Student: The target is prefoldin subunit 1 from Pancrustacea: MSKGEPDQELKKAFMELHGKMQETNQKLRIADVQVESLKKQIVHAQLTDKEIQSLGGSTRVYESVGRMFLLTDIPMVRENLKAKVAKCNDKITTLQGNKEYLERSMQESQNNLREMIKLKQSVGAA

The starting design is a 63-residue minibinder: SSSKAERMAREGKRILRNGTPEEQEEALLAGLQAVNRAMYNGDPEAEEYSQAAREFFDEWAAR

Where do they meet?

Tutor: The structures and binding effects here are all computed predictions, not experimental measurements. The site is helical, with a hydrophobic stretch including target Leu10, Phe14, Met21 and Ile117, bordered by polar and charged residues. The binder's second helix lays Leu28, Leu29, Leu32, Met39 and Tyr40 along it, while its third helix contributes Phe57 and Trp60.

Student: Taking that as the running best, what if binder proline 21 goes to asparagine and arginine 54 to tyrosine?

Tutor: This design is expected to bind about as well, so neither replacement is kept. Asn21 retains the backbone hydrogen bond to target Gln121 and adds packing there. Arg54 only grazes target Phe14 and His18, whereas Tyr54 rests against both and Met15, and hydrogen-bonds to His18. The added contacts bring no evident gain.

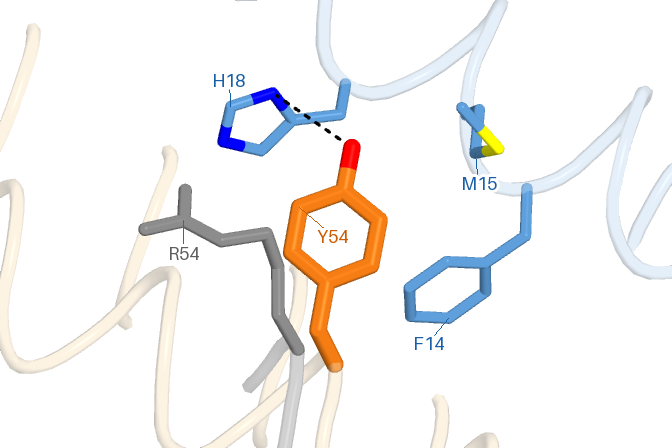
Arginine 54 to tyrosine, with the old side chain gray, the new one orange, and target Phe14, Met15 and His18 blue. Dashes in these pictures mark polar contacts in a single prediction; the text follows the consensus of the predictions, so the two can differ.

Student: What about glutamate 25 to lysine?

Tutor: It is expected to be a weaker binder. In helix 2, Glu25 lies against target Ile117 and Lys118; Lys25 keeps Ile117 but trades Lys118 for Gln121. Binder Tyr40 also loses its hydrogen bond to target Asp32. A positive charge probably sits poorly near target Arg114 and Lys118.

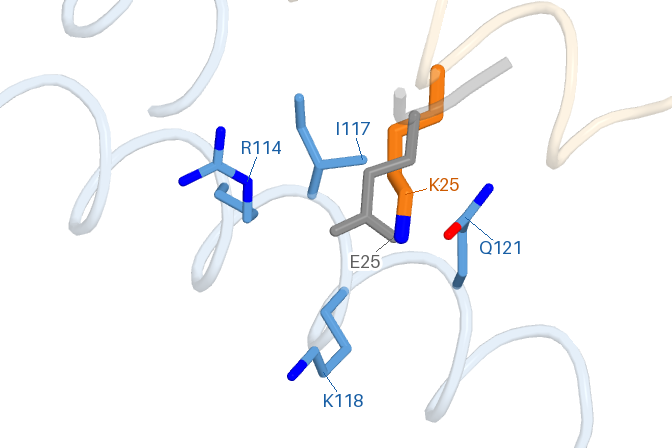
Glutamate 25 to lysine, beside target Arg114, Ile117, Lys118 and Gln121.

Student: And alanine 61 to proline?

Tutor: A weaker binder is expected. Ala61 brushes target Asp7 and Lys120, and with proline the binder cannot be placed reliably. Proline lacks the backbone hydrogen that a helix uses for bonding, so it may disturb the end of helix 3.

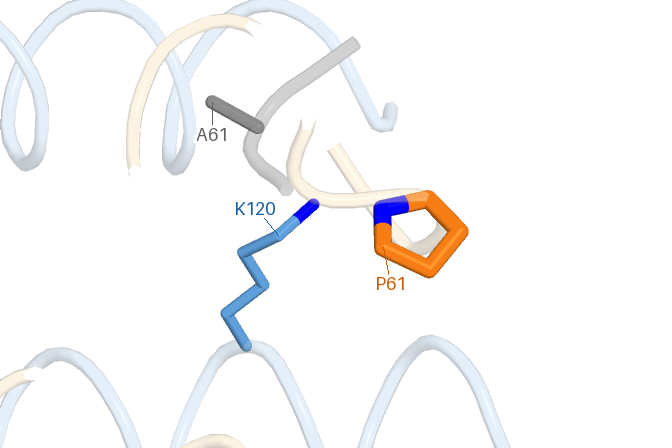
Alanine 61 to proline, overlaid on the earlier pose near target Lys120.

Student: How do leucine 28 to methionine and phenylalanine 57 to tyrosine fare together?

Tutor: The pair is expected to give a weaker binder. Leu28 sits against target Ile117, and Phe57 against Leu10, Lys11 and Phe14. The new arrangement is uncertain. A more flexible chain or an added hydroxyl might fit this largely nonpolar surface less well, but their effects cannot be separated.

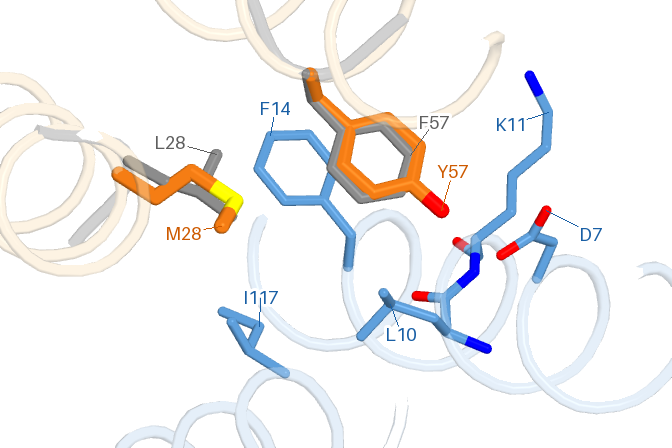
Leucine 28 to methionine and phenylalanine 57 to tyrosine, overlaid on the earlier pose near target Leu10, Lys11, Phe14 and Ile117.

Student: Suppose we change tyrosine 40 to arginine, tryptophan 60 to leucine and alanine 61 to methionine.

Tutor: Expected binding is about the same, and the starting design remains the running best. Arg40 keeps tyrosine's contact with target Leu28 and replaces the Asp32 hydrogen bond with salt bridges to Asp32 and Glu103, though it approaches positively charged Lys99. Leu60 loses tryptophan's hold on target Leu10, Ile117, Lys120 and Gln121, while Met61 reaches Leu10 and Lys120. Gains and losses may cancel.

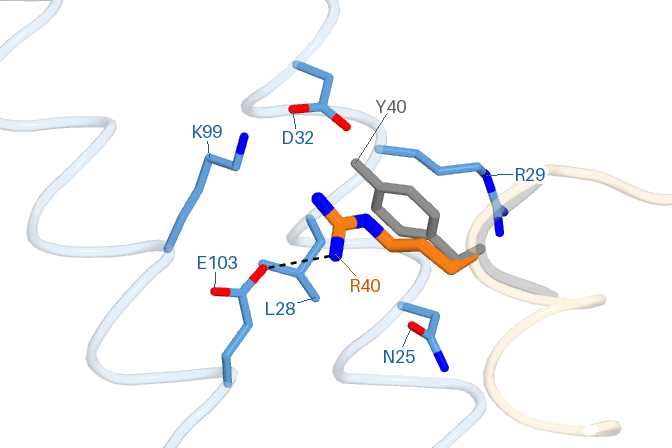
Tyrosine 40 to arginine, among target Leu28, Asp32, Lys99 and Glu103.

Student: What of leucine 29 to valine with leucine 32 to alanine?

Tutor: That design is expected to be a far weaker binder. Leu29 leans on target Arg114, and Leu32 covers Phe14 and Met21. With both shortened, no dependable placement emerges. Together they probably remove too much nonpolar surface from the middle of the interface.

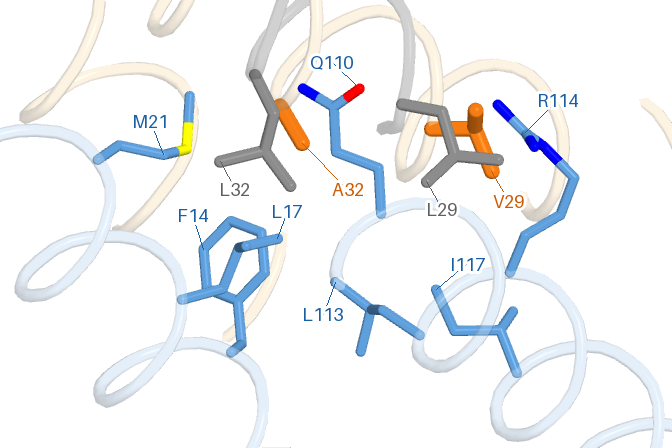
Leucine 29 to valine and leucine 32 to alanine, facing target Phe14, Leu17, Met21, Leu113 and Arg114.

Student: And methionine 39 to isoleucine?

Tutor: The binder is expected to be weaker. Met39 spans target His18, Met21, Gln22 and Asn25, with a backbone hydrogen bond to Arg29. Ile39 keeps only Gln22 and Asn25. Its shorter chain, branched next to the backbone, may be the wrong shape to reach Met21.

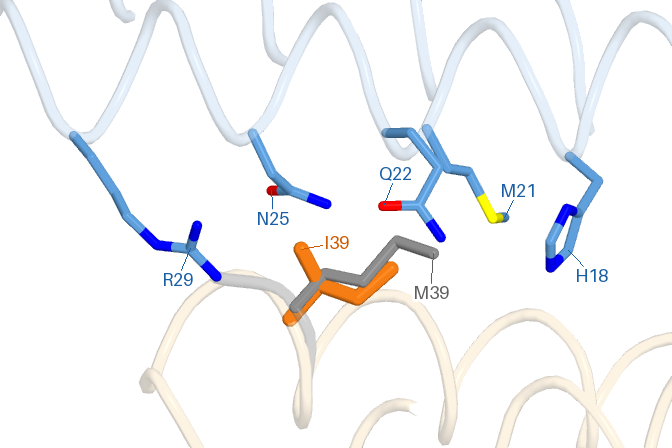
Methionine 39 to isoleucine, with target His18, Met21, Gln22, Asn25 and Arg29.

Student: What happens with glutamine 33 to glutamate and alanine 61 to serine?

Tutor: Little change in binding is expected, and neither is carried forward. Before and after, position 33 only skims target Gln110, and position 61 skims Asp7 and Lys120. Such slight contacts may leave little for these modest replacements to alter.

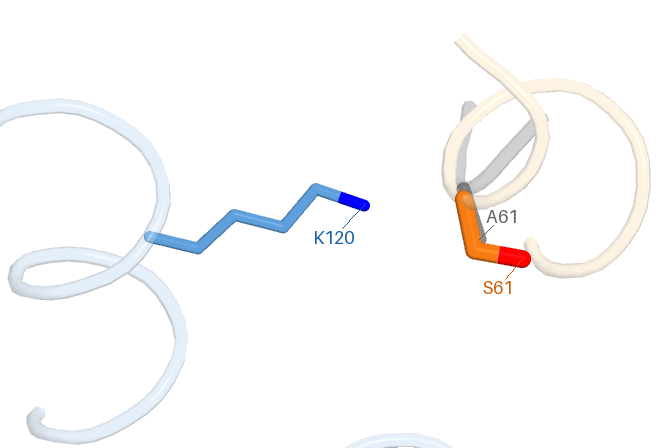
Alanine 61 to serine, near target Lys120.

Student: How about glutamine 24 to leucine, methionine 39 to leucine and tyrosine 40 to arginine?

Tutor: This design is expected to be a stronger binder and becomes the running best, with all three replacements. Position 24 makes no lasting target contact either way. Leu39 gives up target His18 and Arg29 but keeps Gln22, Asn25 and, unlike isoleucine, Met21. Arg40 lies along target Asn25 and Leu28 and turns the Asp32 hydrogen bond into a salt bridge, despite nearby Lys99. That charge pairing plausibly helps, but no single replacement can take the credit.

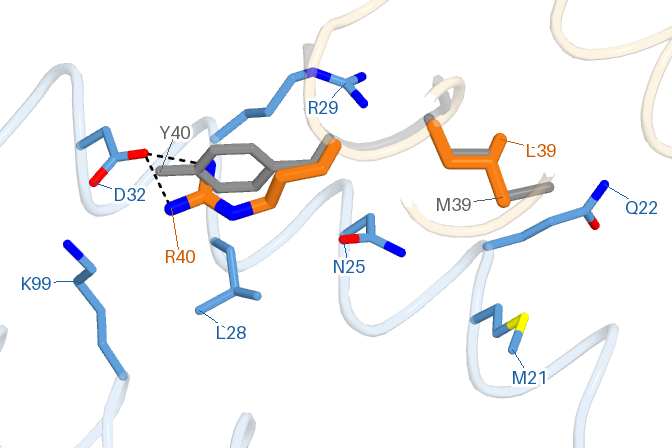
Methionine 39 to leucine and tyrosine 40 to arginine, against target Met21, Gln22, Asn25, Leu28, Asp32 and Lys99.

Student: From there, what do arginine 54 to asparagine and tryptophan 60 to glutamate do?

Tutor: They are expected to make a far weaker binder. In the running best, Arg54 touches target Met15, and Trp60 nestles among Leu10, Ile117, Lys120 and Gln121. The variant's position is unreliable, but a small, charged glutamate seems a poor substitute for a broad ring against leucine and isoleucine. Losing Arg54 may contribute too.

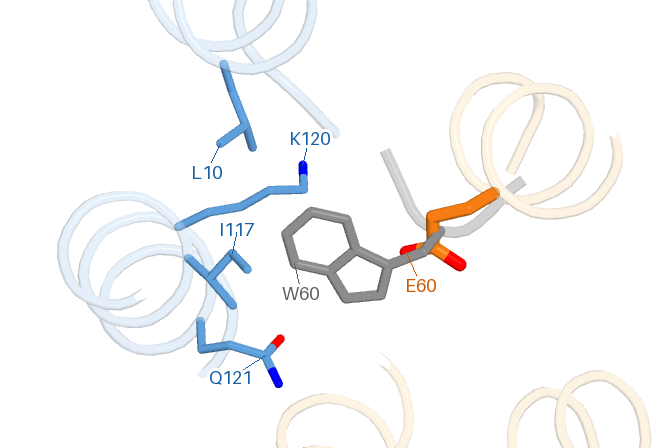
Tryptophan 60 to glutamate, overlaid on the earlier pose among target Leu10, Ile117, Lys120 and Gln121.

Student: And leucine 32 to proline with arginine 40 to valine?

Tutor: Expect a weaker binder. Pro32 keeps target Phe14 but loses Met21, and Val40 forfeits the Asp32 salt bridge, merely brushing Asn25 and Arg29. Binder Leu39 also leaves target Met21 and Asn25. New contacts appear, including a salt bridge from binder Glu25 to target Arg114 and packing of binder Gln33 against target Met21, but apparently do not compensate. Proline may also distort helix 2.

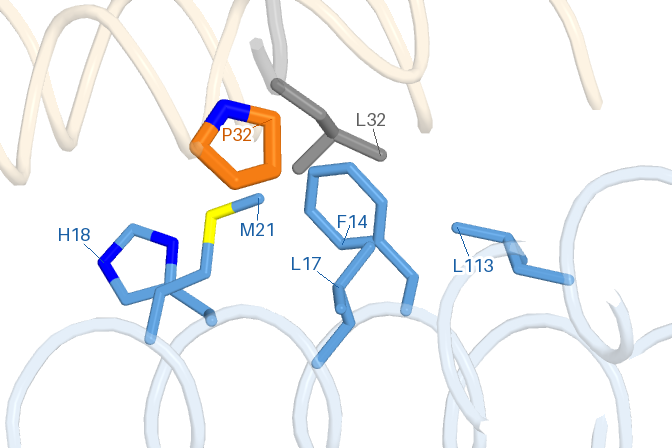
Leucine 32 to proline, facing target Phe14, Leu17, His18, Met21 and Leu113.

Student: What about glutamate 25 to glutamine and glutamate 47 to isoleucine?

Tutor: A far weaker binder is expected. Position 25 touches target Ile117 in both designs, and position 47, in helix 3, has no consistent partner in either, so the contacts do not explain it. Removing negative charge might reduce attraction to a site rich in lysine and arginine.

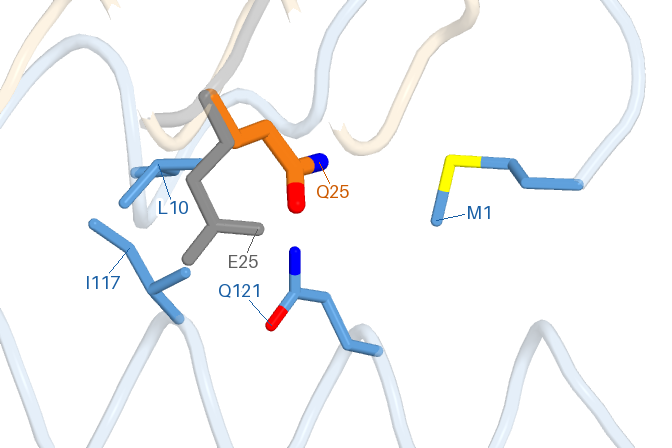
Glutamate 25 to glutamine, with the old binder overlaid on the new pose near target Met1, Leu10, Ile117 and Gln121.

Student: How does alanine 61 to tyrosine fare?

Tutor: It is expected to be a weaker binder than the running best. Ala61 lightly touches target Asp7, Lys11 and Lys120, whereas Tyr61 presses on Pro6 and Lys11 and hydrogen-bonds to Gln8. Those contacts do not account for the loss, though accommodating a bulky, rigid ring may carry a cost.

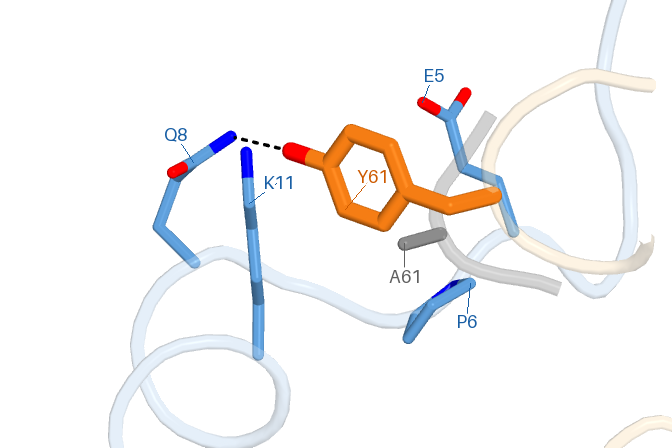
Alanine 61 to tyrosine, with the old binder overlaid on the new pose near target Glu5, Pro6, Gln8 and Lys11.

Student: And arginine 63 to glutamine?

Tutor: This replacement is expected to yield a weaker binder. Arg63, at the binder's tail, has glancing contact with target Ser2 and Lys120, and Gln63 makes no stable contact. So small a difference offers no clear explanation.

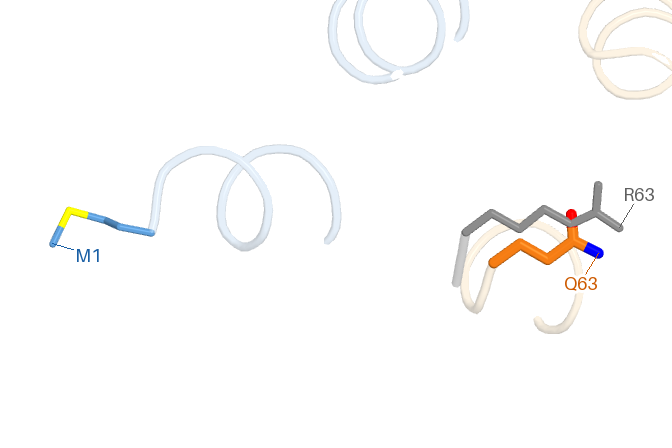
Arginine 63 to glutamine, near target Met1.

Student: What if we combine arginine 40 to lysine, alanine 61 to arginine and arginine 63 to alanine?

Tutor: The combination is expected to be a far weaker binder. It has no trustworthy placement, so the new contacts are unknown. Lysine might not reproduce arginine's fit against target Asn25, Leu28 and Asp32; Arg61 might be repelled by target Lys11 and Lys120; and the tail arginine is again missing.

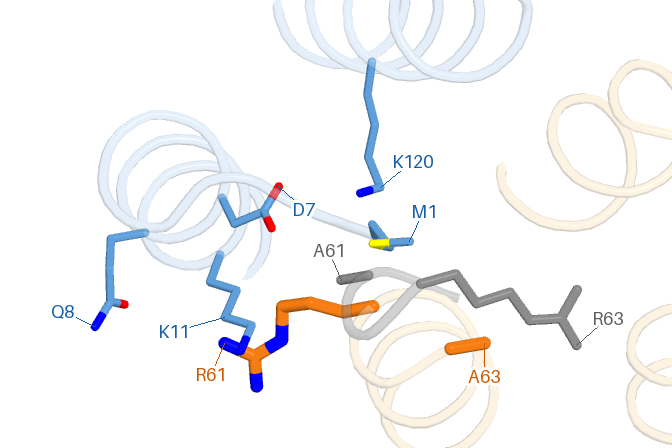
Alanine 61 to arginine and arginine 63 to alanine, overlaid on the earlier pose near target Met1, Asp7, Lys11 and Lys120.

Student: What does leucine 32 to valine do alone?

Tutor: It is expected to make a stronger binder, and Val32 joins the running best. Leucine contacts target Phe14 and Met21; valine leaves Phe14, keeps Met21 and adds Leu17 and Gln110. A compact, branched side chain may let the helix settle more snugly, while offering more bulk than alanine and avoiding proline's backbone strain.

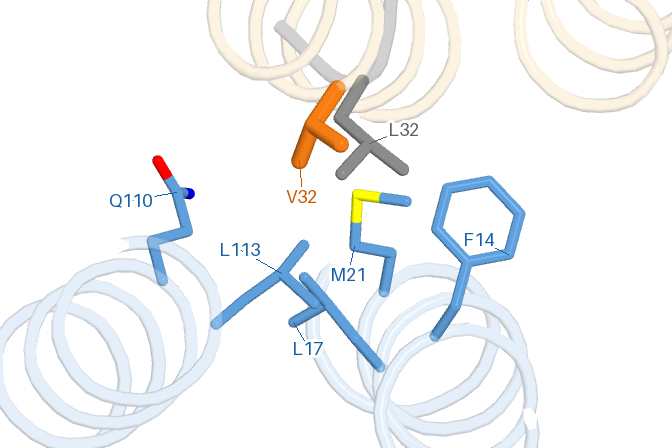
Leucine 32 to valine, among target Phe14, Leu17, Met21, Gln110 and Leu113.

Student: And leucine 29 to methionine with alanine 61 to leucine?

Tutor: A stronger binder is expected, and both replacements are kept. Leu29 rests on target Arg114, while Met29 also reaches Gln110 and Leu113. In place of Ala61's backbone hydrogen bond to target Lys120, Leu61 fits against Asp7, Leu10, Lys11 and Lys120. Elsewhere, binder Pro21 and Glu25 gain packing against target Gln121 and Arg114 respectively, and binder Asp58 regains a salt bridge to target Lys11. Both longer nonpolar chains may fill spare room, though their separate contributions are unknown.

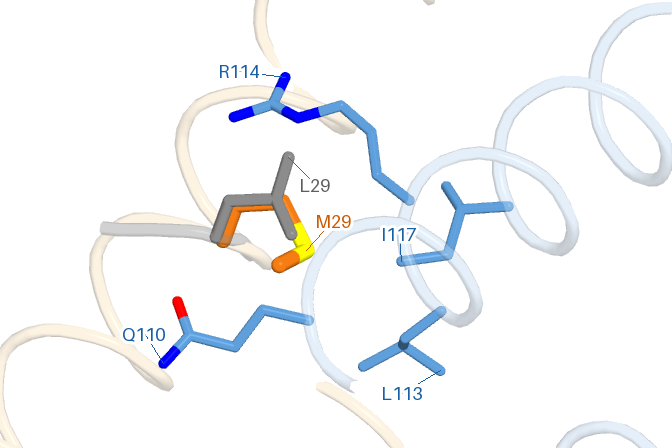
Leucine 29 to methionine, beside target Gln110, Leu113, Arg114 and Ile117.

Student: Which design is best overall?

Tutor: That one, which is expected to be a far stronger binder than the start and has a confidently predicted interface. It carries Leu24, Met29, Val32, Leu39, Arg40 and Leu61: SSSKAERMAREGKRILRNGTPEELEEALMAGVQAVNRALRNGDPEAEEYSQAAREFFDEWLAR

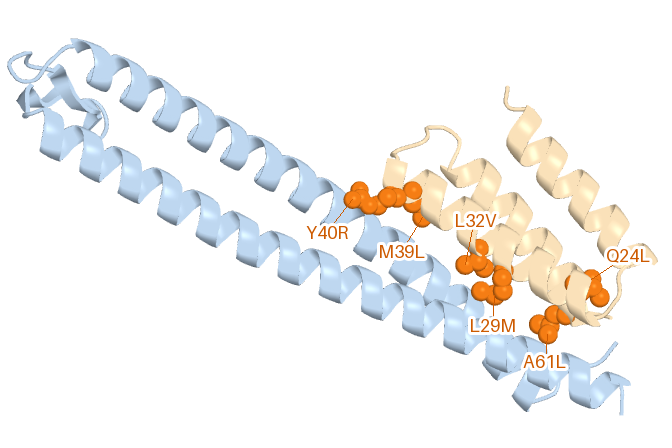
The final complex, with the target pale blue, the binder pale orange and side chains that differ from the start as orange spheres.

Student: So what does this target want from a binder?

Tutor: The predictions favor a well-fitted nonpolar face with complementary charges around it. On binder helix 2, that means Leu28 against target Ile117, a long Met29 reaching Leu113, a compact Val32 against Leu17 and Met21, and Leu39 against Met21. On helix 3, aromatic Phe57 and Trp60 cover target Leu10, Phe14 and Ile117, with aliphatic Leu61 alongside. Binder Glu25, Arg40 and Asp58 pair with target Arg114, Asp32 and Lys11 respectively, and binder Asn36 hydrogen-bonds to target Asn25. Of the retained replacements, only Val32 shows its benefit in isolation.

The predictions disfavor proline within these helices, lysine at 25, isoleucine at 39, tyrosine at 61 and glutamine at 63. Combined replacements also caution against shrinking 29 and 32 together, putting an acid at 60, or removing both Glu25 and Glu47. Added contacts do not always improve predicted binding, so judge each side chain by how its shape and charge suit its neighbors.